The target is the ATP-dependent Clp protease adapter protein ClpS, from Gammaproteobacteria.

Target sequence: MSKDKSWLDFDHLAEDDLREALKPPSMYKVILMNDDYTPMEFVIDVLQKFFSYDVERATQLMLTVHYQGKAICGVFTAEVAETKVALVNKYARENDHPLLCTLEKA

Starting nanobody, numbered sequentially along the chain: QLQLVESGGGLVQPGGSLRLSCEASGFRVRFNNMGWYRQAPGKQRELVAFISFLGGTKYADSVKGRFTISRDNAKNTVYLQMNSLRPEDTAIYYCATMRTKLGRSGGGAEYWGKGTPVTVSS

A model of the two together, with the target as the first chain:
């Protein structure tokens, strides 16, 4: 009489598939870039309007762009980050400013 | 529209005091560099006092210790307190701003008020 070996196949590939399915979505940094023409006041308005910063935090972020060339405005899912980038760039161009918003994988 | 309106000028005796005011509209004083300039008859316009958007101040040597620039961000107004006035302070005084830019914090004045005359005479 042979021994029946019914057992759950515990498999690194199966565990890896479960972990991948539960993995959180990739996150993206939304970034403002420095330029010599956009008013500082406009950058503060952008940060308040699109990222919900109060005036003190928006000023600190604007100064980071001024002194360091860029600043992270927030970290979001790909879809939210893409939307924020598009809205900020559209708003800047509607106001005749070259302010550039971009994203990069976090 | 950007607008700057000066007030408070007048006739004053030597040793007297005046306080000039500059009310801004169309932009926020808090986020812009502001200055007081003056122009005496036959002279070029000169910077007298400067306040940066961060609140730092600078003065012409001829007025240090006698003049004080300040601002009230809630009233969107810049002031020049002028003490120990001398005949050589006689001039038209102008409020001016250069809108601060993201990558630049300095440069010449871009927008001017109409001026307020100050005469220091016996």
């Amino acid at each position: 009489m042979s021994k029946d070996k019914s057992w759950l196949d515990f498999d690194h590939l199966a565990e890896d598939d479960l972990r991948e399915a539960l993995k959180p979505p990739s996150m993206y940094k939304v970034i403002l870039m420095n330029d010599d023409y956009t008013p500082m006041e406009f950058v503060i308005d952008v940060l308040q309007k699109f990222f919900s910063y109060d005036v003190e935090r928006a000023t600190q972020l604007m100064l980071t762009v001024h002194y360091q060339g860029k600043a992270i405005c927030g970290v979001f899912t790909a879809e939210v980050a893409e939307t924020k980038v598009a809205l900020v760039n559209k708003y800047a161009r509607e106001n005749d400013h070259p302010l550039l918003c971009t994203l990069e994988k976090a | 529209q950007l607008q700057l309106v000066e007030s408070g000028g007048g006739l004053v005796q030597p040793g007297g005091s005046l306080r000039l005011s500059c009310e801004a509209s169309g932009f926020r004083v808090r986020f812009n560099n502001m200055g007081w300039y003056r122009q005496a008859p036959g002279k070029q316009r000169e910077l007298v006092a400067f306040i940066s958007f961060l609140g730092g101040t600078k003065y012409a040597d001829s007025v240090k210790g006698r003049f004080t620039i300040s601002r009230d961000n809630a009233k969107n107004t810049v002031y020049l307190q002028m003490n120990s006035l001398r005949p050589e302070d006689t001039a038209i005084y102008y409020c001016a701003t250069m809108r601060t830019k993201l990558g630049r914090s300095g440069g010449g004045a871009e927008y001017w008020g109409k001026g307020t005359p100050v005469t220091v005479s016996s």

All structures and binding effects here are predictions from computer-modelled interfaces, not measurements.

## Design 1

In the binder's CDR3, M98 has no stable target contact, T100 lies against target M40 with a backbone hydrogen bond, and K101 only grazes target D36 through M40 and H66. What does M98R+T100P+K101I do?

Result: Predicted affinity rises, and this becomes the working design. P100 keeps the M40 contacts, I101 settles against target D36 through P39, and binder R104 gains a hydrogen bond to D36's backbone. R98 makes no lasting contact. Closer packing along this target loop probably helps, though no mutation is tested alone.

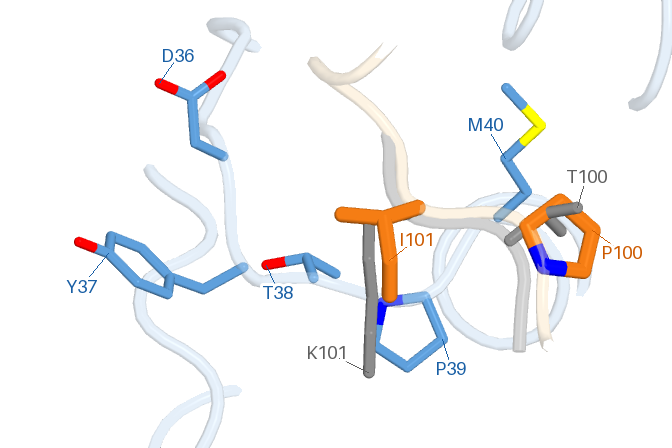
K101I and T100P beside target D36 through M40, with old side chains gray, new ones orange and target residues blue. Here and below, any dashes link polar atoms that lie close in one sampled model; the discussion ignores those that don't recur across predictions.

## Design 2

Binder R28 forms a salt bridge and backbone hydrogen bond with target E41, while binder F31 touches target E41, I44 and V55. How does R28H+F31Y compare?

Result: It ranks lower than the working design. H28 makes only a hydrogen bond to E41, and Y31 loses V55. Losing either the charge pairing or the hydrophobic contact could explain this.

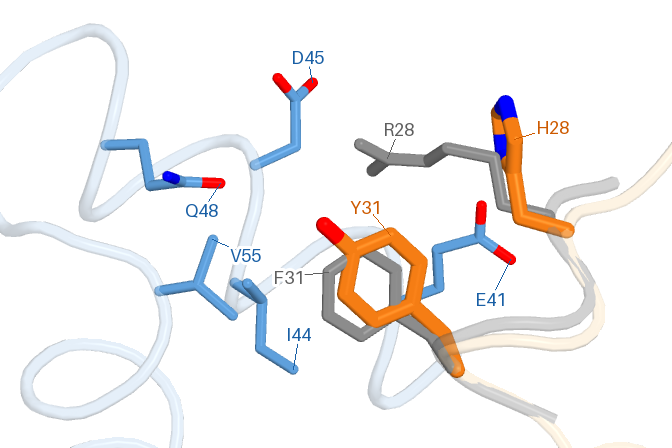
R28H and F31Y near target E41, I44, D45 and V55.

## Design 3

Binder R30 brushes target V55, R99 touches target P39 and salt-bridges to E41, and R104 hydrogen-bonds to target D36's backbone. What follows from R30I+R99G+R104K?

Result: Predicted affinity falls sharply, and the binder cannot be placed reliably. Removing R99's positive charge beside E41 is one plausible cause.

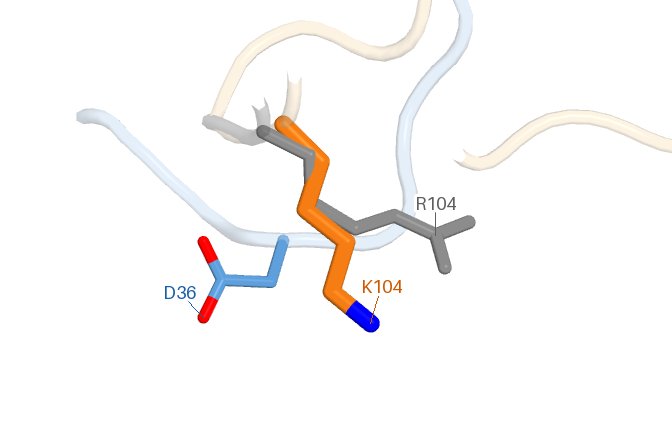
R104K beside target D36.

## Design 4

Binder F31 touches target E41, I44 and V55. Binder L102 sits among target N34, T38, V43, M62 and V65, its backbone hydrogen-bonded to T38 and H66. How does F31Y+L102Y fare?

Result: It comes out far behind in the prediction, with no dependable binding geometry. Design 2 retained an interface with F31Y, so suspicion falls on Y102, whose ring may be too bulky for the pocket.

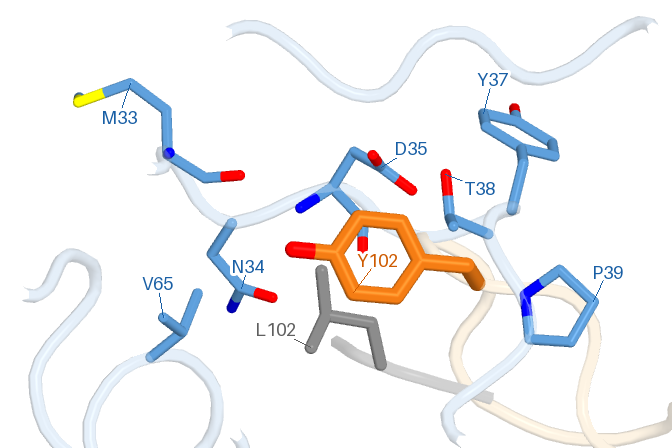
L102Y overlaid on the earlier pose, near target N34, T38 and V65.

## Design 5

Binder F31 meets target E41, I44 and V55, and binder I101 lines target D36 through P39. What happens with F31I+I101N?

Result: The design is predicted to bind much more weakly. I31 loses V55. N101 hydrogen-bonds to D36's backbone but rests only against Y37 and T38. Binder R28 also loses its E41 salt bridge, and R104 its D36 hydrogen bond, suggesting that the disruption spreads to neighbours.

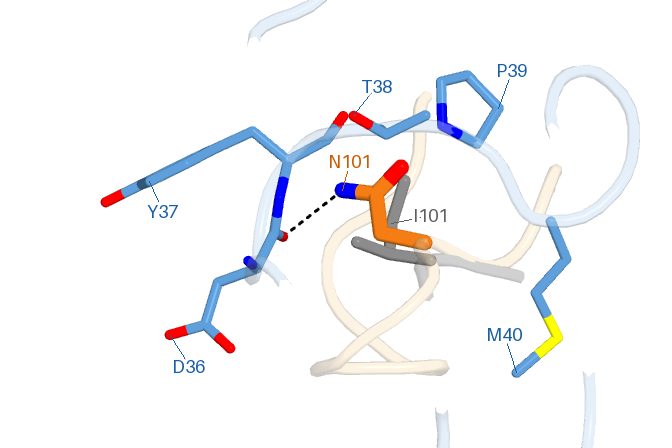
I101N beside target D36 through M40.

## Design 6

Binder N32 hydrogen-bonds to target E41, L54 skims target T59, and I101 lines target D36 through P39. Where does N32V+L54Y+I101L rank?

Result: It ranks far lower, and its placement is uncertain. Valine's side chain cannot hydrogen-bond to E41, which may contribute, but the other mutations could matter too.

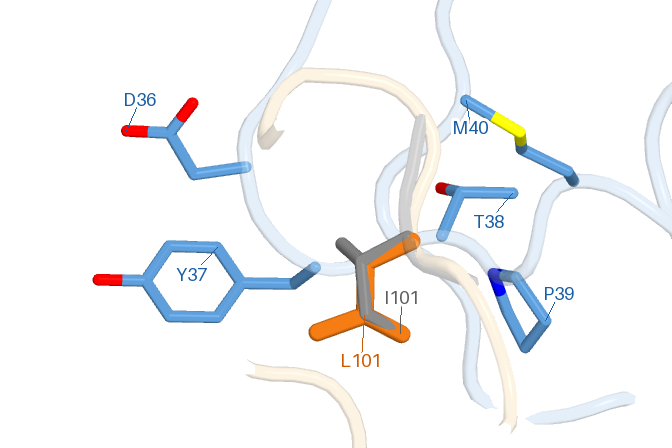
I101L beside target D36 through M40.

## Design 7

Binder F31 contacts target E41, I44 and V55, F53 rests on target M40 and M62, and L102 fills the pocket by target V43, M62 and V65. What does F31H+F53M+L102D do?

Result: Predicted affinity drops steeply, and no trustworthy complex emerges. Burying aspartate's charge among nonpolar side chains is probably costly, although its effect is not isolated.

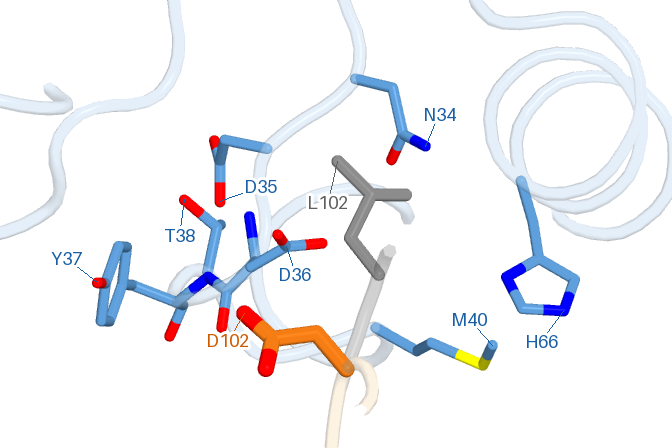
L102D overlaid on the earlier pose, near target N34, T38, M40 and H66.

## Design 8

Binder F27 grazes target E41, I101 lines target D36 through P39, and G103's backbone hydrogen-bonds to target N34 and D35. How does F27R+I101F+G103Y compare?

Result: It is predicted to bind far worse, with no reliable contacts to inspect. The added rings may crowd CDR3 where its backbone approaches the target closely.

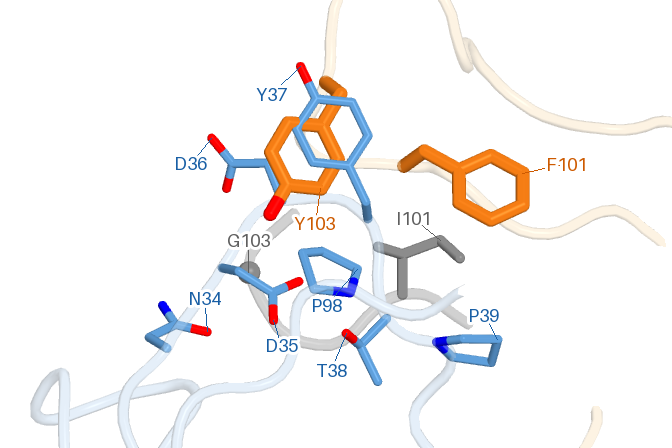
I101F and G103Y overlaid on the earlier pose, near target N34 through P39.

## Design 9

Binder T57 has no persistent target contact, P100 holds target M40, and I101 lines target D36 through P39. What comes of T57I+P100T+I101R?

Result: The design ranks much lower and has no convincing pose. Losing proline may loosen CDR3, but T100 made the same contacts in the starting design, so the cause is unresolved.

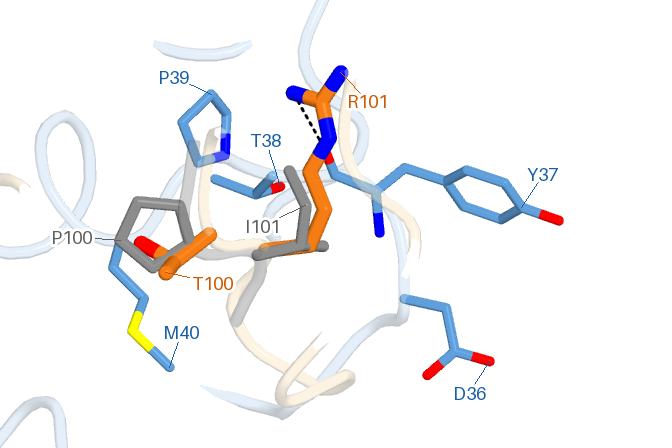
P100T and I101R beside target D36 through M40.

## Design 10

Binder R28 salt-bridges to target E41, G103 hydrogen-bonds to target N34 and D35, and R104 holds target D36. What is the effect of R28Y+G103T+R104G?

Result: Predicted affinity falls a long way, leaving the pose undetermined. Removing arginines from beside acidic residues plausibly hurts, as might replacing the compact glycine.

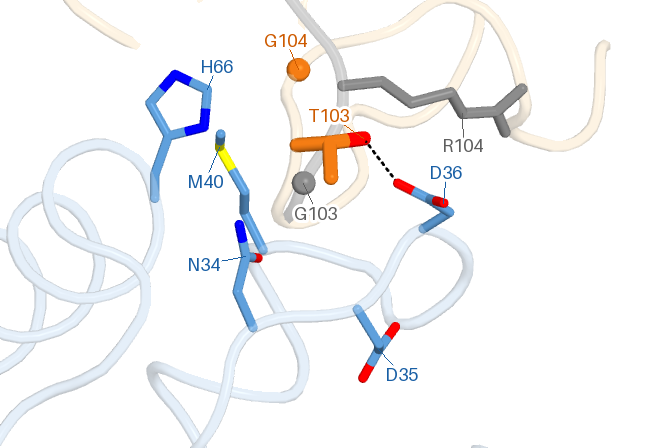
G103T and R104G near target N34, D35 and D36.

## Design 11

Binder F53 rests on target M40 and M62, and binder I101 on target D36 through P39. How does F53L+I101V fare?

Result: Predicted affinity is about unchanged, and the working design stays. V101 keeps the loop contacts, while L53 merely brushes M62. The ring at binder position 53 therefore seems dispensable here.

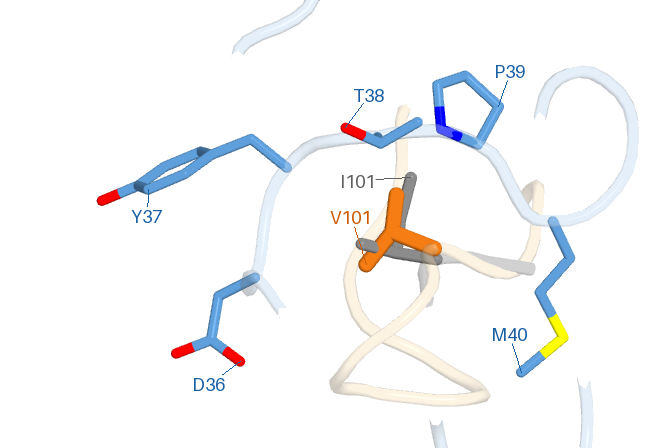
I101V beside target D36 through M40.

## Design 12

Binder R98 has no stable target contact, I101 lines target D36 through P39, and S105 grazes target H66. What does R98D+I101R+S105G do?

Result: It comes out ahead in the prediction and becomes the working design. R101 lies against Y37 and P39, D98 makes no lasting contact, and G105 still grazes H66. These contacts do not explain the gain. They do accommodate R101, suggesting that design 9 suffered from its other mutations or their combination with it.

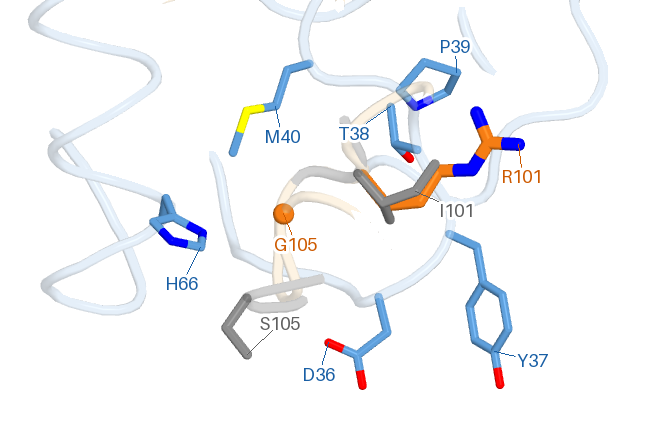
I101R and S105G near target D36 through M40 and H66.

## Design 13

Binder R28 now salt-bridges to target E41 and D45, R101 touches target Y37 and P39, and G103 hydrogen-bonds to target N34 and D35. Where does R28H+R101L+G103D rank?

Result: It ranks far lower. H28 still touches E41 but forms no salt bridge, and binder R30 loses its pairing with target E56. L101 adds contact with target D36. D103 adds hydrogen bonds to target N34 and H66, but puts its negative charge beside D36. Poorer electrostatics probably outweigh the extra contacts.

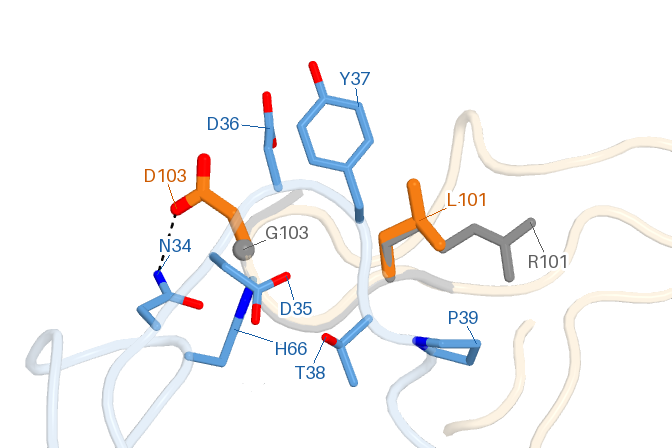
R101L and G103D near target N34 through P39 and H66.

## Design 14

Binder F31 touches target E41, I44 and V55, while binder F53 touches target M40. What happens with F31R+F53L?

Result: The design is predicted to bind far more weakly and cannot be positioned with confidence. F53L was tolerated in design 11, so the likelier cause is charged R31 facing nonpolar I44 and V55.

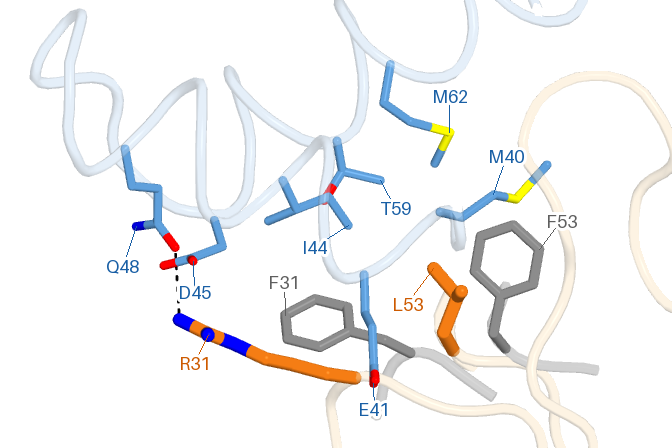
F31R and F53L near target M40, E41, I44 and M62.

## Design 15

Binder R101 touches target Y37 and P39, L102 occupies the pocket by target V43, M62 and V65, and R104 skims target D36 and H66. How does R101I+L102R+R104N compare?

Result: It falls far behind in the prediction, without a credible pose. I101 was accommodated earlier, so a long, charged R102 in the largely hydrophobic pocket is the main suspect.

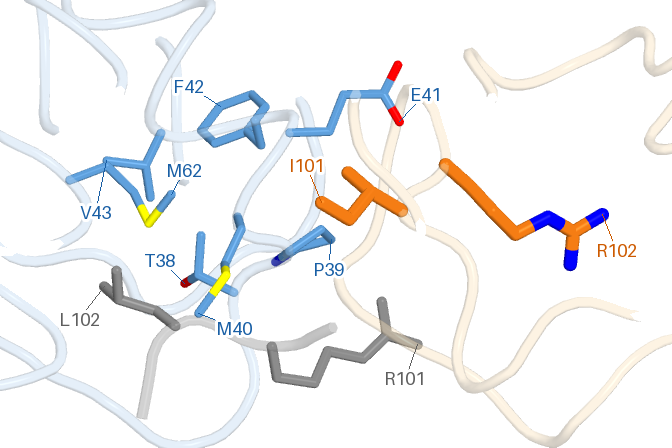
R101I and L102R overlaid on the earlier pose, near target T38 through V43 and M62.

## Design 16

Binder L54 has no consistent target contact, and binder R99 salt-bridges to target E41. What follows from L54I+R99Y?

Result: Predicted affinity falls. I54 brushes target T59, and Y99 leans on target P39 without the E41 bridge. Binder R101 gains a hydrogen bond to target Y37's backbone, while R30 loses its bridge to target E56. The lost charge pairs probably matter more than the gains.

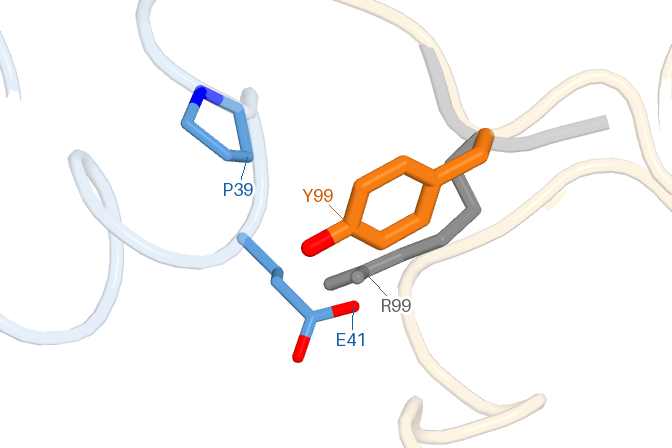
R99Y beside target P39 and E41.

## Design 17

Binder L102 sits among target N34, T38, V43, M62 and V65, while binder G108 has no stable target contact. How does L102I+G108P fare?

Result: It is predicted to bind more tightly and becomes the working design. I102 keeps leucine's contacts and also fits against target D35 and H66. Binder R99 gains contact with target P39 and R101 a hydrogen bond to target Y37's backbone, while G103 loses its bond to target N34. Isoleucine may fit the pocket better, or P108, which makes no lasting contact, may stiffen CDR3.

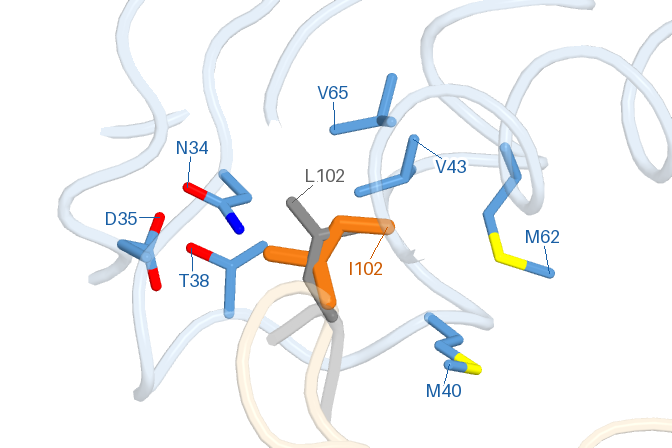
L102I among target N34, D35, T38, V43, M62 and V65.

## What the predictions favor

Design 17 is the best overall and ranks far higher than the start. It carries M98D+T100P+K101R+L102I+S105G+G108P.

Final sequence: QLQLVESGGGLVQPGGSLRLSCEASGFRVRFNNMGWYRQAPGKQRELVAFISFLGGTKYADSVKGRFTISRDNAKNTVYLQMNSLRPEDTAIYYCATDRPRIGRGGGPAEYWGKGTPVTVSS

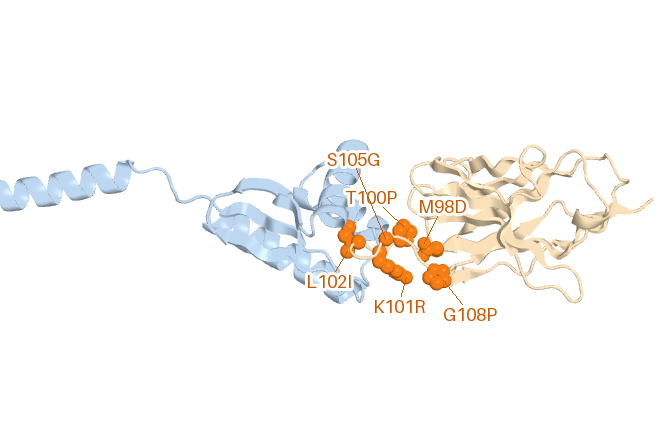
The final complex, with the target pale blue, the binder pale orange and side chains changed from the start as orange spheres.

The predictions favor a CDR3 that follows the target from N34 to M40, with backbone hydrogen bonds from binder positions 100, 102 and 103. Isoleucine or leucine at 102 suits the pocket by target V43, M62 and V65. The best designs have proline at 100 and glycine at 103, while 101 accepts isoleucine, valine or arginine, depending on context.

Along the target's helices, they favor binder F31 against I44 and V55, binder R28 and R99 paired with acidic E41, and binder N32 hydrogen-bonded to it. Binder position 53 appears more forgiving.

The changes to avoid, all inferred from combined mutations, are charged or aromatic residues at binder position 102, larger residues at 103, replacing F31, and removing the arginines that face target E41.